Side-chain replacements in a minibinder against a CheX-like protein

The target is a chemotaxis phosphatase CheX-like domain-containing protein from Micrococcales.

Target sequence: MTTLIAGDDVYAIAEELFTAMVDDEPGAVSQWFGDTPAWQVPVVAWVDLHGGWAGRASVTTERATADDLARALLQMGADEPVLEEDLHDAFGEVANVVGGNVKALLPTQGTLGLPQVADHDPGLPGSVLVTEVVLDWRGRPLVLRVRGAA

Starting binder sequence: NKAAQKEKVRKDFSAFLERLVELQDENGTLSVKKALKLLNELIAKHDDTFAEIFQPAVDYLKSKGEKLDLKEFRELFRILRRAFTYYYFVVLR

Predicted starting complex, target first:
């Protein structure tokens, strides 16, 4: 069975995102080869895909990692506190870019829902995991997931 | 070619952001006039679609007084980043 969204596709989306928006140079993100990530203070950003193919694209990481990502995206100082509003906007935008590029790979038309950020993924009933990519950014893991109808 | 166009847009936007950050004073505030001048210079380097997509940032600046405080600067930065990501990842896809 051919996978609609391959792990290599999601990895390529992420690599370009980090190059263009976060680190301003290639090679900033790579594949994670460590142990399965376990979060102390998890944070998840996601967008839902609607239309011909229903699904969700999500990014999960440790809160401290998401804070550093927001600092990079918002030109904040390394020790500057990251407010919830800034975290939600910056981390939500990452999910929006991932979701938009995932949508572009689908053979059907559709729309994206608004990005959401929370301390857990509330689930998408009836969906299955389509692909999962674990990234290494600055020595810390980020997990990208695509879920969709079975 | 799309790859060359993407690289030009990325480099021009990165350079623009550096100059914008350099406009901030010690309190993180910056001149609206100077910011608008830099933004218009960036827009002039690119096509009409770029200009349309970046218009919300122009409008934001025009809605303010003489200076942006730190909160307003971060809102401007957010608007700029959204415009860039749409142009780079959607228009130039």
């Amino acid at each position: 069975m051919t996978t609609l969204i391959a792990g290599d596709d999601v990895y390529a989306i992420a690599e370009e995102l980090f190059t263009a928006m976060v680190d301003d140079e290639p090679g900033a993100v790579s594949q994670w080869f460590g142990d399965t990530p376990a979060w102390q203070v998890p944070v998840v950003a996601w967008v839902d895909l609607h239309g011909g193919w229903a699904g969700r694209a999500s990014v999960t990481t440790e809160r401290a990692t998401a804070d550093d990502l927001a600092r990079a995206l918002l030109q904040m100082g390394a020790d500057e506190p990251v407010l919830e509003e800034d975290l939600h906007d910056a981390f939500g935008e990452v999910a929006n870019v991932v979701g938009g590029n995932v949508k572009a790979l689908l053979p059907t038309q559709g729309t994206l829902g608004l990005p959401q950020v929370a301390d857990h993924d509330p689930g998408l009933p009836g969906s299955v995991l389509v692909t999962e990519v674990v990234l290494d950014w600055r020595g810390r893991p980020l997990v990208l997931r695509v879920r969709g109808a079975a | 070619n799309k790859a060359a166009q993407k690289e030009k847009v990325r480099k021009d936007f990165s350079a623009f952001l550096e100059r914008l950050v350099e406009l901030q004073d010690e309190n993180g505030t910056l001149s609206v006039k100077k910011a608008l001048k830099l933004l218009n210079e960036l827009i002039a380097k690119h096509d009409d679609t770029f200009a349309e997509i970046f218009q919300p940032a122009v409008d934001y600046l025009k809605s303010k007084g003489e200076k942006l405080d730190l909160k307003e600067f971060r809102e401007l930065f957010r608007i700029l980043r959204r415009a860039f990501t749409y142009y780079y990842f959607v228009v130039l896809r």

All structures and binding effects here come from a computer model's assessment of the interface, not from measurement.

1. What do Arg78Ala and Arg81Pro do in helix 4 of the starting binder, the initial baseline? Prediction: The modelled interface deteriorates sharply. Arg78 normally forms salt bridges with target Asp86 and Asp89, while Arg81 lies against target Met21 and Leu73. The variant cannot be placed reliably. Lost charge pairing and a helix-disrupting proline may both contribute.

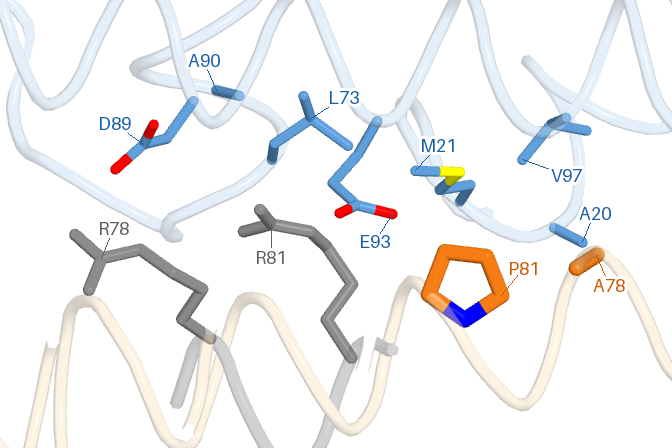
Arg78Ala and Arg81Pro near target Met21, Leu73 and Asp89, with old side chains gray, new ones orange and target residues blue. Here and below, any dashes link polar atoms that lie close in one sampled model; only those that persist from model to model count as bonds in the text.

2. How does the binder fare with Arg78Lys and Arg82Ser? Prediction: It ranks about the same, and the baseline stays. Lys78 keeps both aspartate bridges and reaches target Leu74. Ser82 gives up a bridge to target Asp89 and only grazes Glu93, so that bridge may be dispensable here.

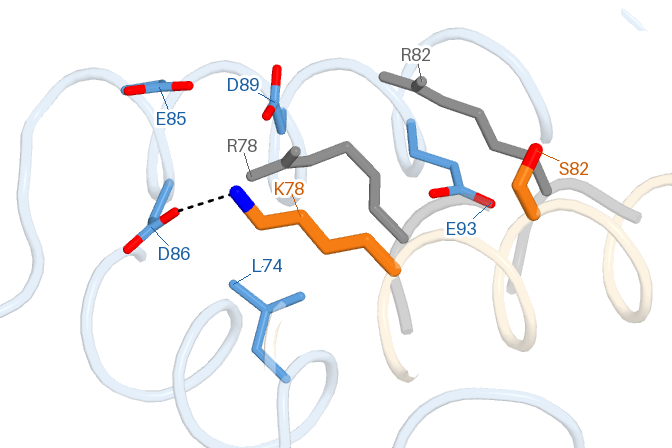
Arg78Lys and Arg82Ser with target Leu74, Asp86, Asp89 and Glu93.

3. What follows from Thr85Asn in binder helix 4? Prediction: Essentially no change, so it is not kept. Like threonine, asparagine touches target Met21 and hydrogen-bonds to Glu93. Its added contact with target Val97 brings no evident benefit.

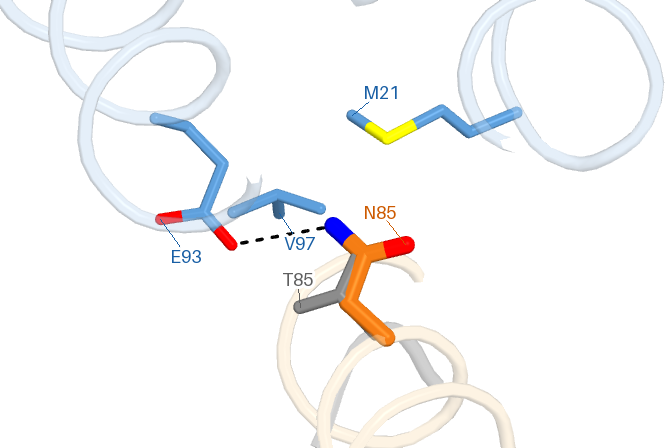
Thr85Asn beside target Met21, Glu93 and Val97.

4. What if the binder combines Arg78Lys with Thr85Ser? Prediction: The calculation favors the pair, which enters the baseline. Lys78 bridges to target Asp86 and rests against Leu74 and Asp89, though without the Asp89 bridge. The smaller Ser85 preserves threonine's contacts. Binder Phe84 gains target Met21, while binder Phe89 loses target Ala20. The helix may settle differently, but neither replacement can be credited alone.

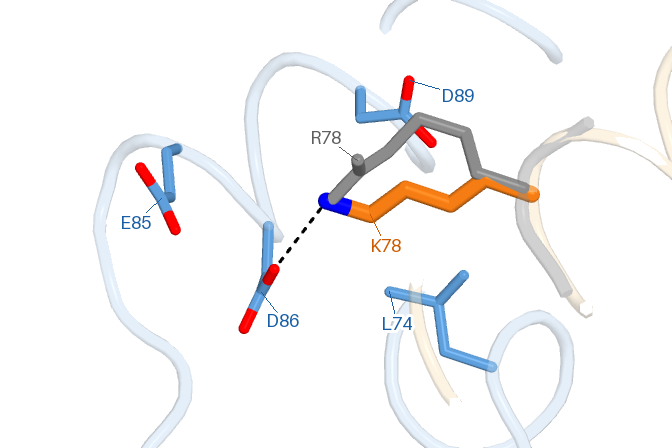
Arg78Lys among target Leu74, Asp86 and Asp89.

5. How does Arg74Leu in binder helix 4 compare? Prediction: A large predicted loss, leaving the baseline unchanged. Arginine lies along target Met76 and pairs with Glu80, whereas the leucine variant has no dependable bound arrangement. The site probably needs arginine's reach or charge.

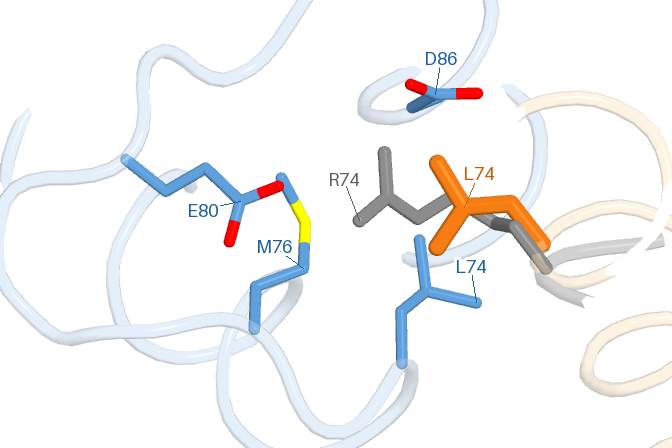
Arg74Leu with target Met76 and Glu80.

6. What is the effect of Arg82Tyr on the binder? Prediction: It ranks worse and is dropped. Baseline salt bridges to target Asp89 and Glu93 give way to a faint touch on Glu93. Since serine is tolerated in step 2, the cost may partly reflect a bulky ring suiting this acidic patch poorly.

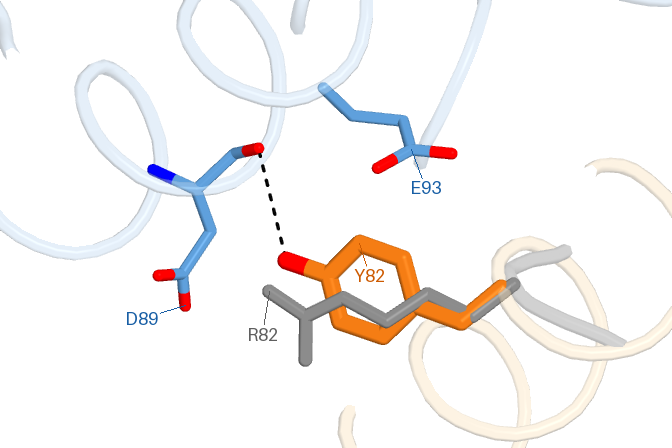
Arg82Tyr beside target Asp89 and Glu93.

7. What happens with Arg74Phe in the binder? Prediction: The calculation strongly disfavors it, and arginine stays. No reliable placement emerges, so the new contacts are unknown. A ring could in principle cover target Met76, but it cannot form the salt bridge to Glu80.

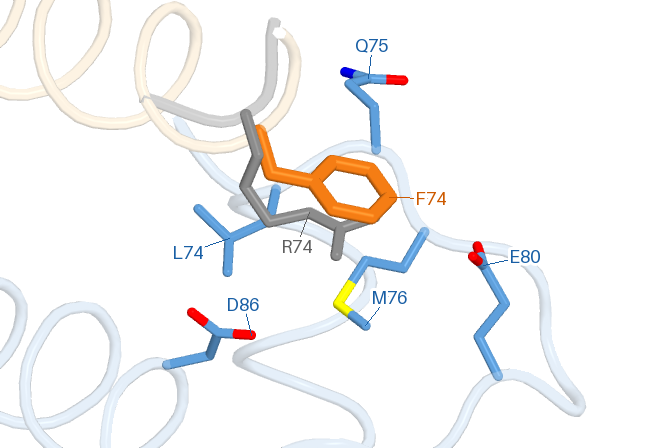
Arg74Phe near target Leu74, Met76 and Glu80.

8. Where does the binder rank with Arg74Val? Prediction: Far worse than the baseline, which stands. Valine loses target Met76 and Glu80 and merely brushes Leu74 and Asp86. Similar results from three hydrophobic shapes suggest a need for a long, positive side chain.

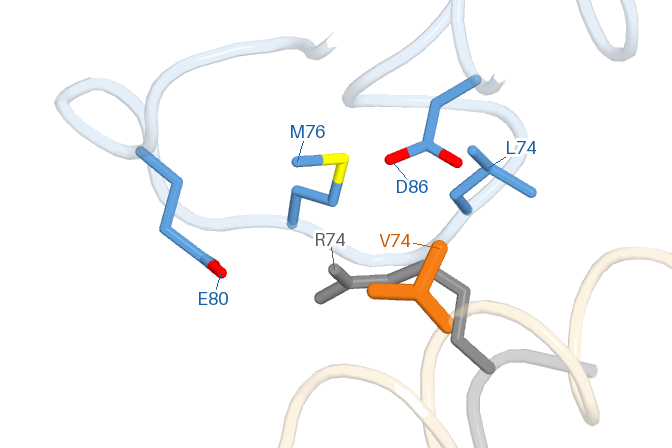
Arg74Val with target Leu74, Met76, Glu80 and Asp86.

9. What does Phe84Ala do in binder helix 4? Prediction: It is expected to hurt and is set aside. The ring covers target Ala20 and Met21, while alanine scarcely reaches Met21. Binder Lys78 gains a bridge to target Asp89, apparently too little to offset the lost nonpolar packing.

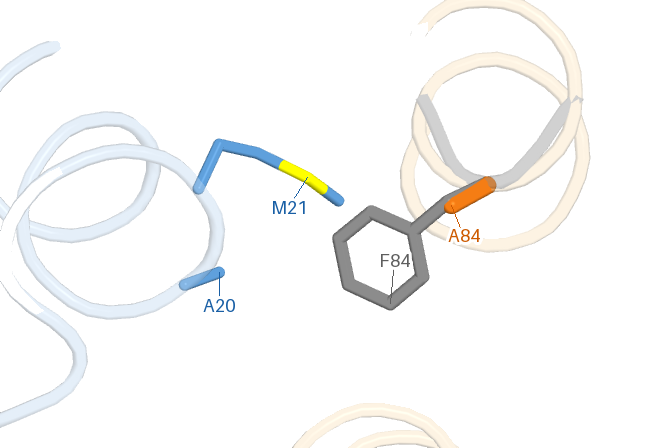
Phe84Ala opposite target Ala20 and Met21.

10. How does the binder respond to Ser85Arg? Prediction: The modelled interface deteriorates greatly, so serine remains. Arginine keeps target Met21, adds Val97 and trades the Glu93 hydrogen bond for a salt bridge. These contacts do not explain the result, though crowding is a possibility.

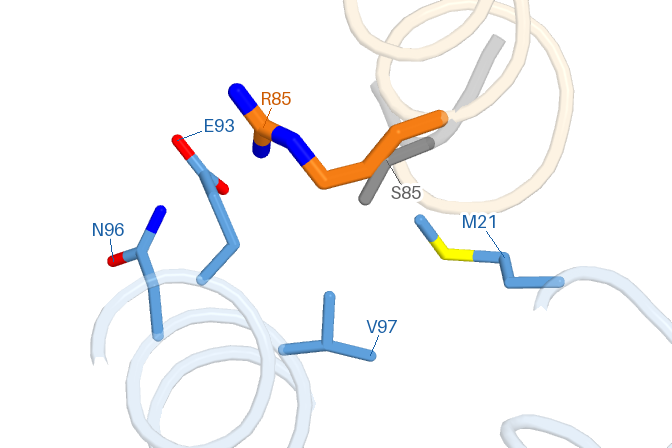
Ser85Arg among target Met21, Glu93 and Val97.

11. What comes of Arg81Met in binder helix 4? Prediction: A large predicted gain, carried into the baseline. Arginine touches target Leu73 and hydrogen-bonds to the backbones of Met21 and Leu73. Methionine instead nestles among target Leu73, Leu74, Ala90 and Glu93, a mostly nonpolar site that plausibly prefers a flexible, uncharged chain. Binder Leu17 also gains target Gln75, and binder Arg74 gains target Leu74 and Asp86.

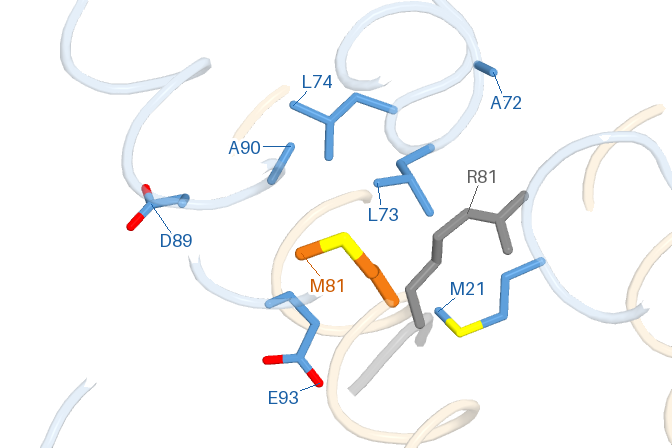
Arg81Met with target Leu73, Leu74, Ala90 and Glu93.

12. What about Phe13Arg in binder helix 1? Prediction: The modelled interface improves, and this variant becomes the baseline. Phenylalanine has no consistent partner, but arginine lies against target Met21 and hydrogen-bonds to the backbones of Ala20 and Met21. These bonds to main-chain oxygens seem to outweigh binder Phe84 losing contact with the same two residues.

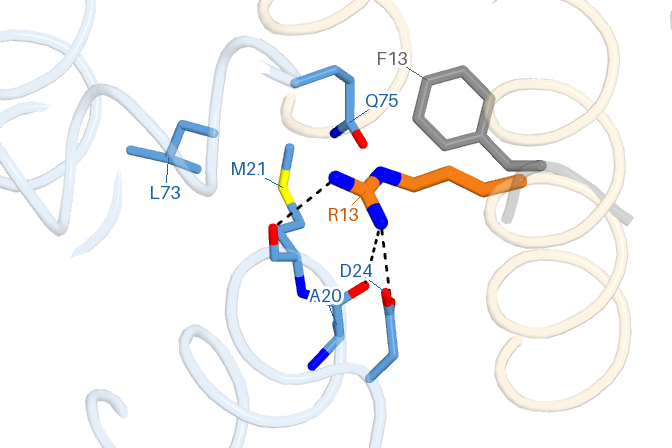
Phe13Arg near target Ala20 and Met21.

13. How does Met81Tyr affect the binder? Prediction: It is expected to hurt badly, so methionine stays. Tyrosine keeps target Leu73 and Glu93 but exchanges Leu74 and Ala90 for Met21. Binder Leu17, Arg74 and Ser85 also lose contacts, suggesting that the rigid ring shifts the surrounding fit.

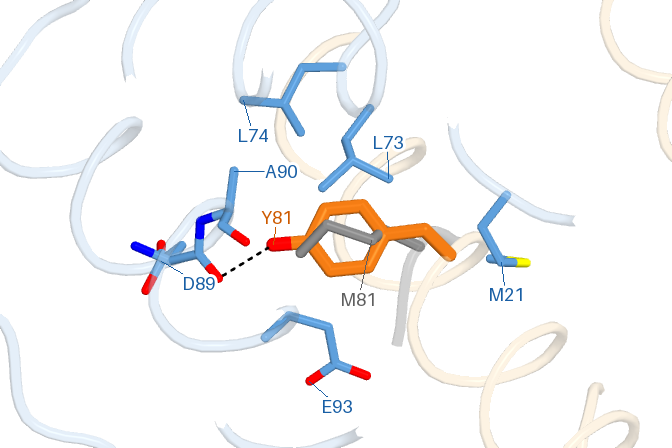
Met81Tyr among target Met21, Leu73, Leu74 and Glu93.

14. What does Leu70Lys do in binder helix 4? Prediction: The calculation is indifferent, and the baseline holds. Leucine makes no lasting contact, and lysine only skims target Glu80. Binder Arg74 gains a bridge to target Asp86 but loses a hydrogen bond to the target's Leu74 backbone, perhaps an even trade.

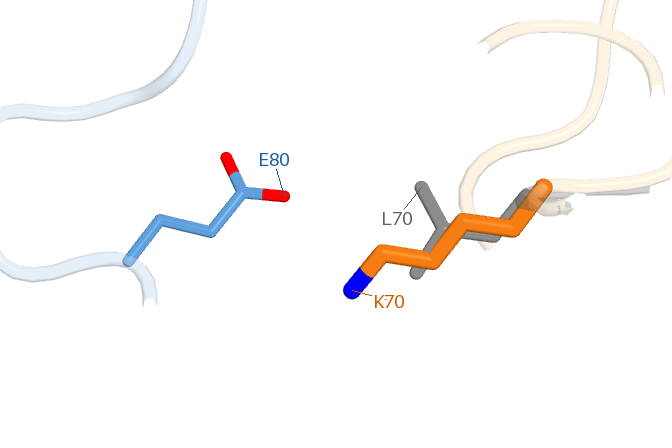
Leu70Lys with target Glu80.

15. What if the binder takes Leu17Ala and Met81Arg together? Prediction: It ranks far worse, and neither is kept. In helix 1, alanine retains little of leucine's contact with target Gln75. Arg81 bridges to target Asp89 but leaves Leu74 and Ala90, and binder Arg13 loses its hold on target Met21. Step 11 suggests that losing methionine matters, while alanine's share is unresolved.

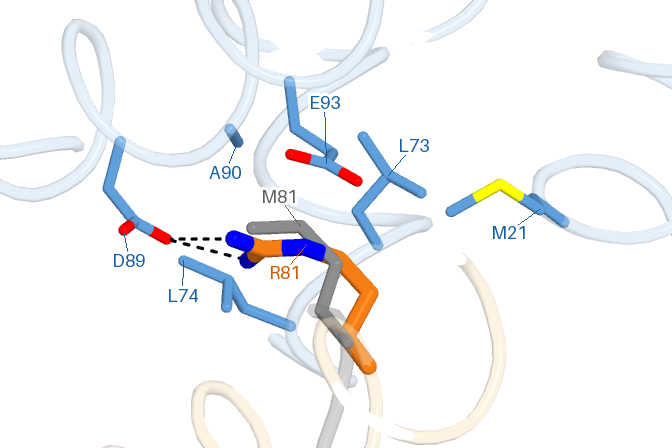
Met81Arg near target Met21, Leu73, Asp89 and Glu93.

16. How does Arg10Ile in binder helix 1 compare? Prediction: It ranks about level with the baseline and is not adopted. Arginine touches target Thr19 and Ala20 and hydrogen-bonds to the Asp24 backbone. Isoleucine simply leans on target Ala20 and Asp24, so that bond appears nonessential.

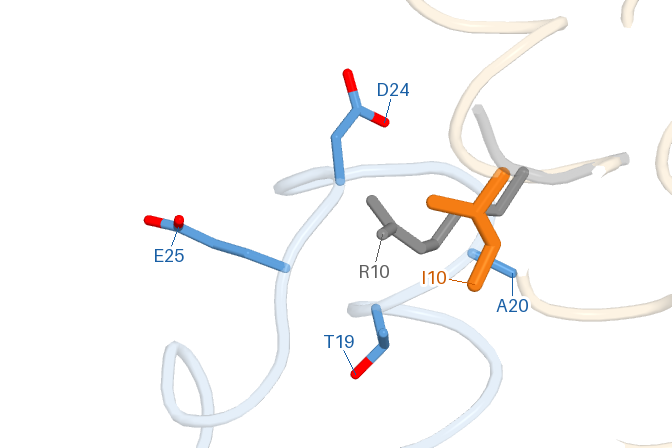
Arg10Ile beside target Thr19, Ala20 and Asp24.

17. What results from pairing Arg10Val with Met81Gln in the binder? Prediction: A large predicted loss, so both are discarded. Val10 retains only target Ala20. Gln81 contacts only target Leu73, hydrogen-bonding to its backbone, and binder Ser85 loses target Met21 and Glu93. Given the tolerance for isoleucine at binder position 10, polar glutamine is the likelier cause, although this step does not isolate it.

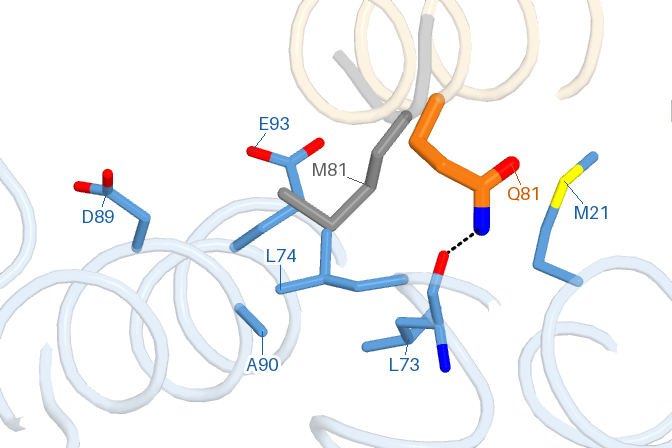
Met81Gln with target Leu73, Leu74, Ala90 and Glu93.

18. What happens with Tyr88Lys in binder helix 4? Prediction: It is heavily disfavored by the calculation, and tyrosine remains. Tyrosine lies across target Glu16 and Ala20 and hydrogen-bonds to Glu16. Lysine keeps only Ala20, and binder Arg10 loses target Thr19. A positive charge near the glutamate apparently cannot stand in for the ring and its hydroxyl.

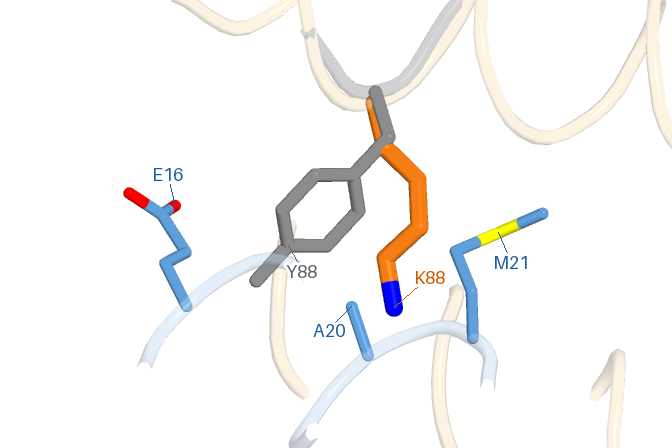
Tyr88Lys near target Glu16 and Ala20.

The best design in the series comes from step 12. It carries Phe13Arg, Arg78Lys, Arg81Met and Thr85Ser, ranks far better than the start and has a confidently modelled interface.

Final binder sequence: NKAAQKEKVRKDRSAFLERLVELQDENGTLSVKKALKLLNELIAKHDDTFAEIFQPAVDYLKSKGEKLDLKEFRELFKILMRAFSYYYFVVLR

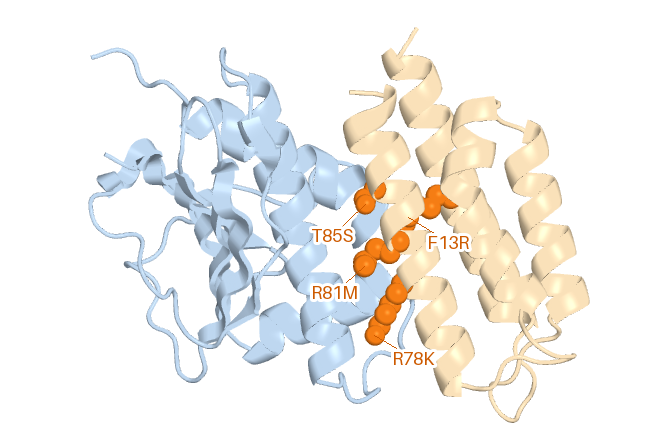
The whole final complex, with the target pale blue, the binder pale orange and side chains that differ from the start as orange spheres.

What does this target want from a binder? The predictions favor a helix 4 that combines nonpolar packing with well-placed positive charges. Binder position 81 does best with flexible, hydrophobic methionine against target Leu73, Leu74 and Ala90. Binder Arg74 pairs with target Glu80, and binder Lys78 with target Asp86 and Asp89. A small polar residue at binder position 85 hydrogen-bonds to target Glu93, and binder Tyr88 covers target Glu16 and Ala20. From helix 1, Arg13 reaches the target backbone at Ala20 and Met21. Binder Phe77 and Phe89 add packing, though no step tests them.

The calculation disfavors hydrophobic replacements at binder position 74, tyrosine or arginine in place of Met81, tyrosine at 82, arginine at 85 and lysine at 88. Alanine at 84 is also expected to hurt, at least while the ring contacts the target. Proline and glutamine at 81 appear only in poorly ranked pairs. Binder positions 10 and 70 look more permissive, and an added salt bridge alone does not ensure a predicted gain.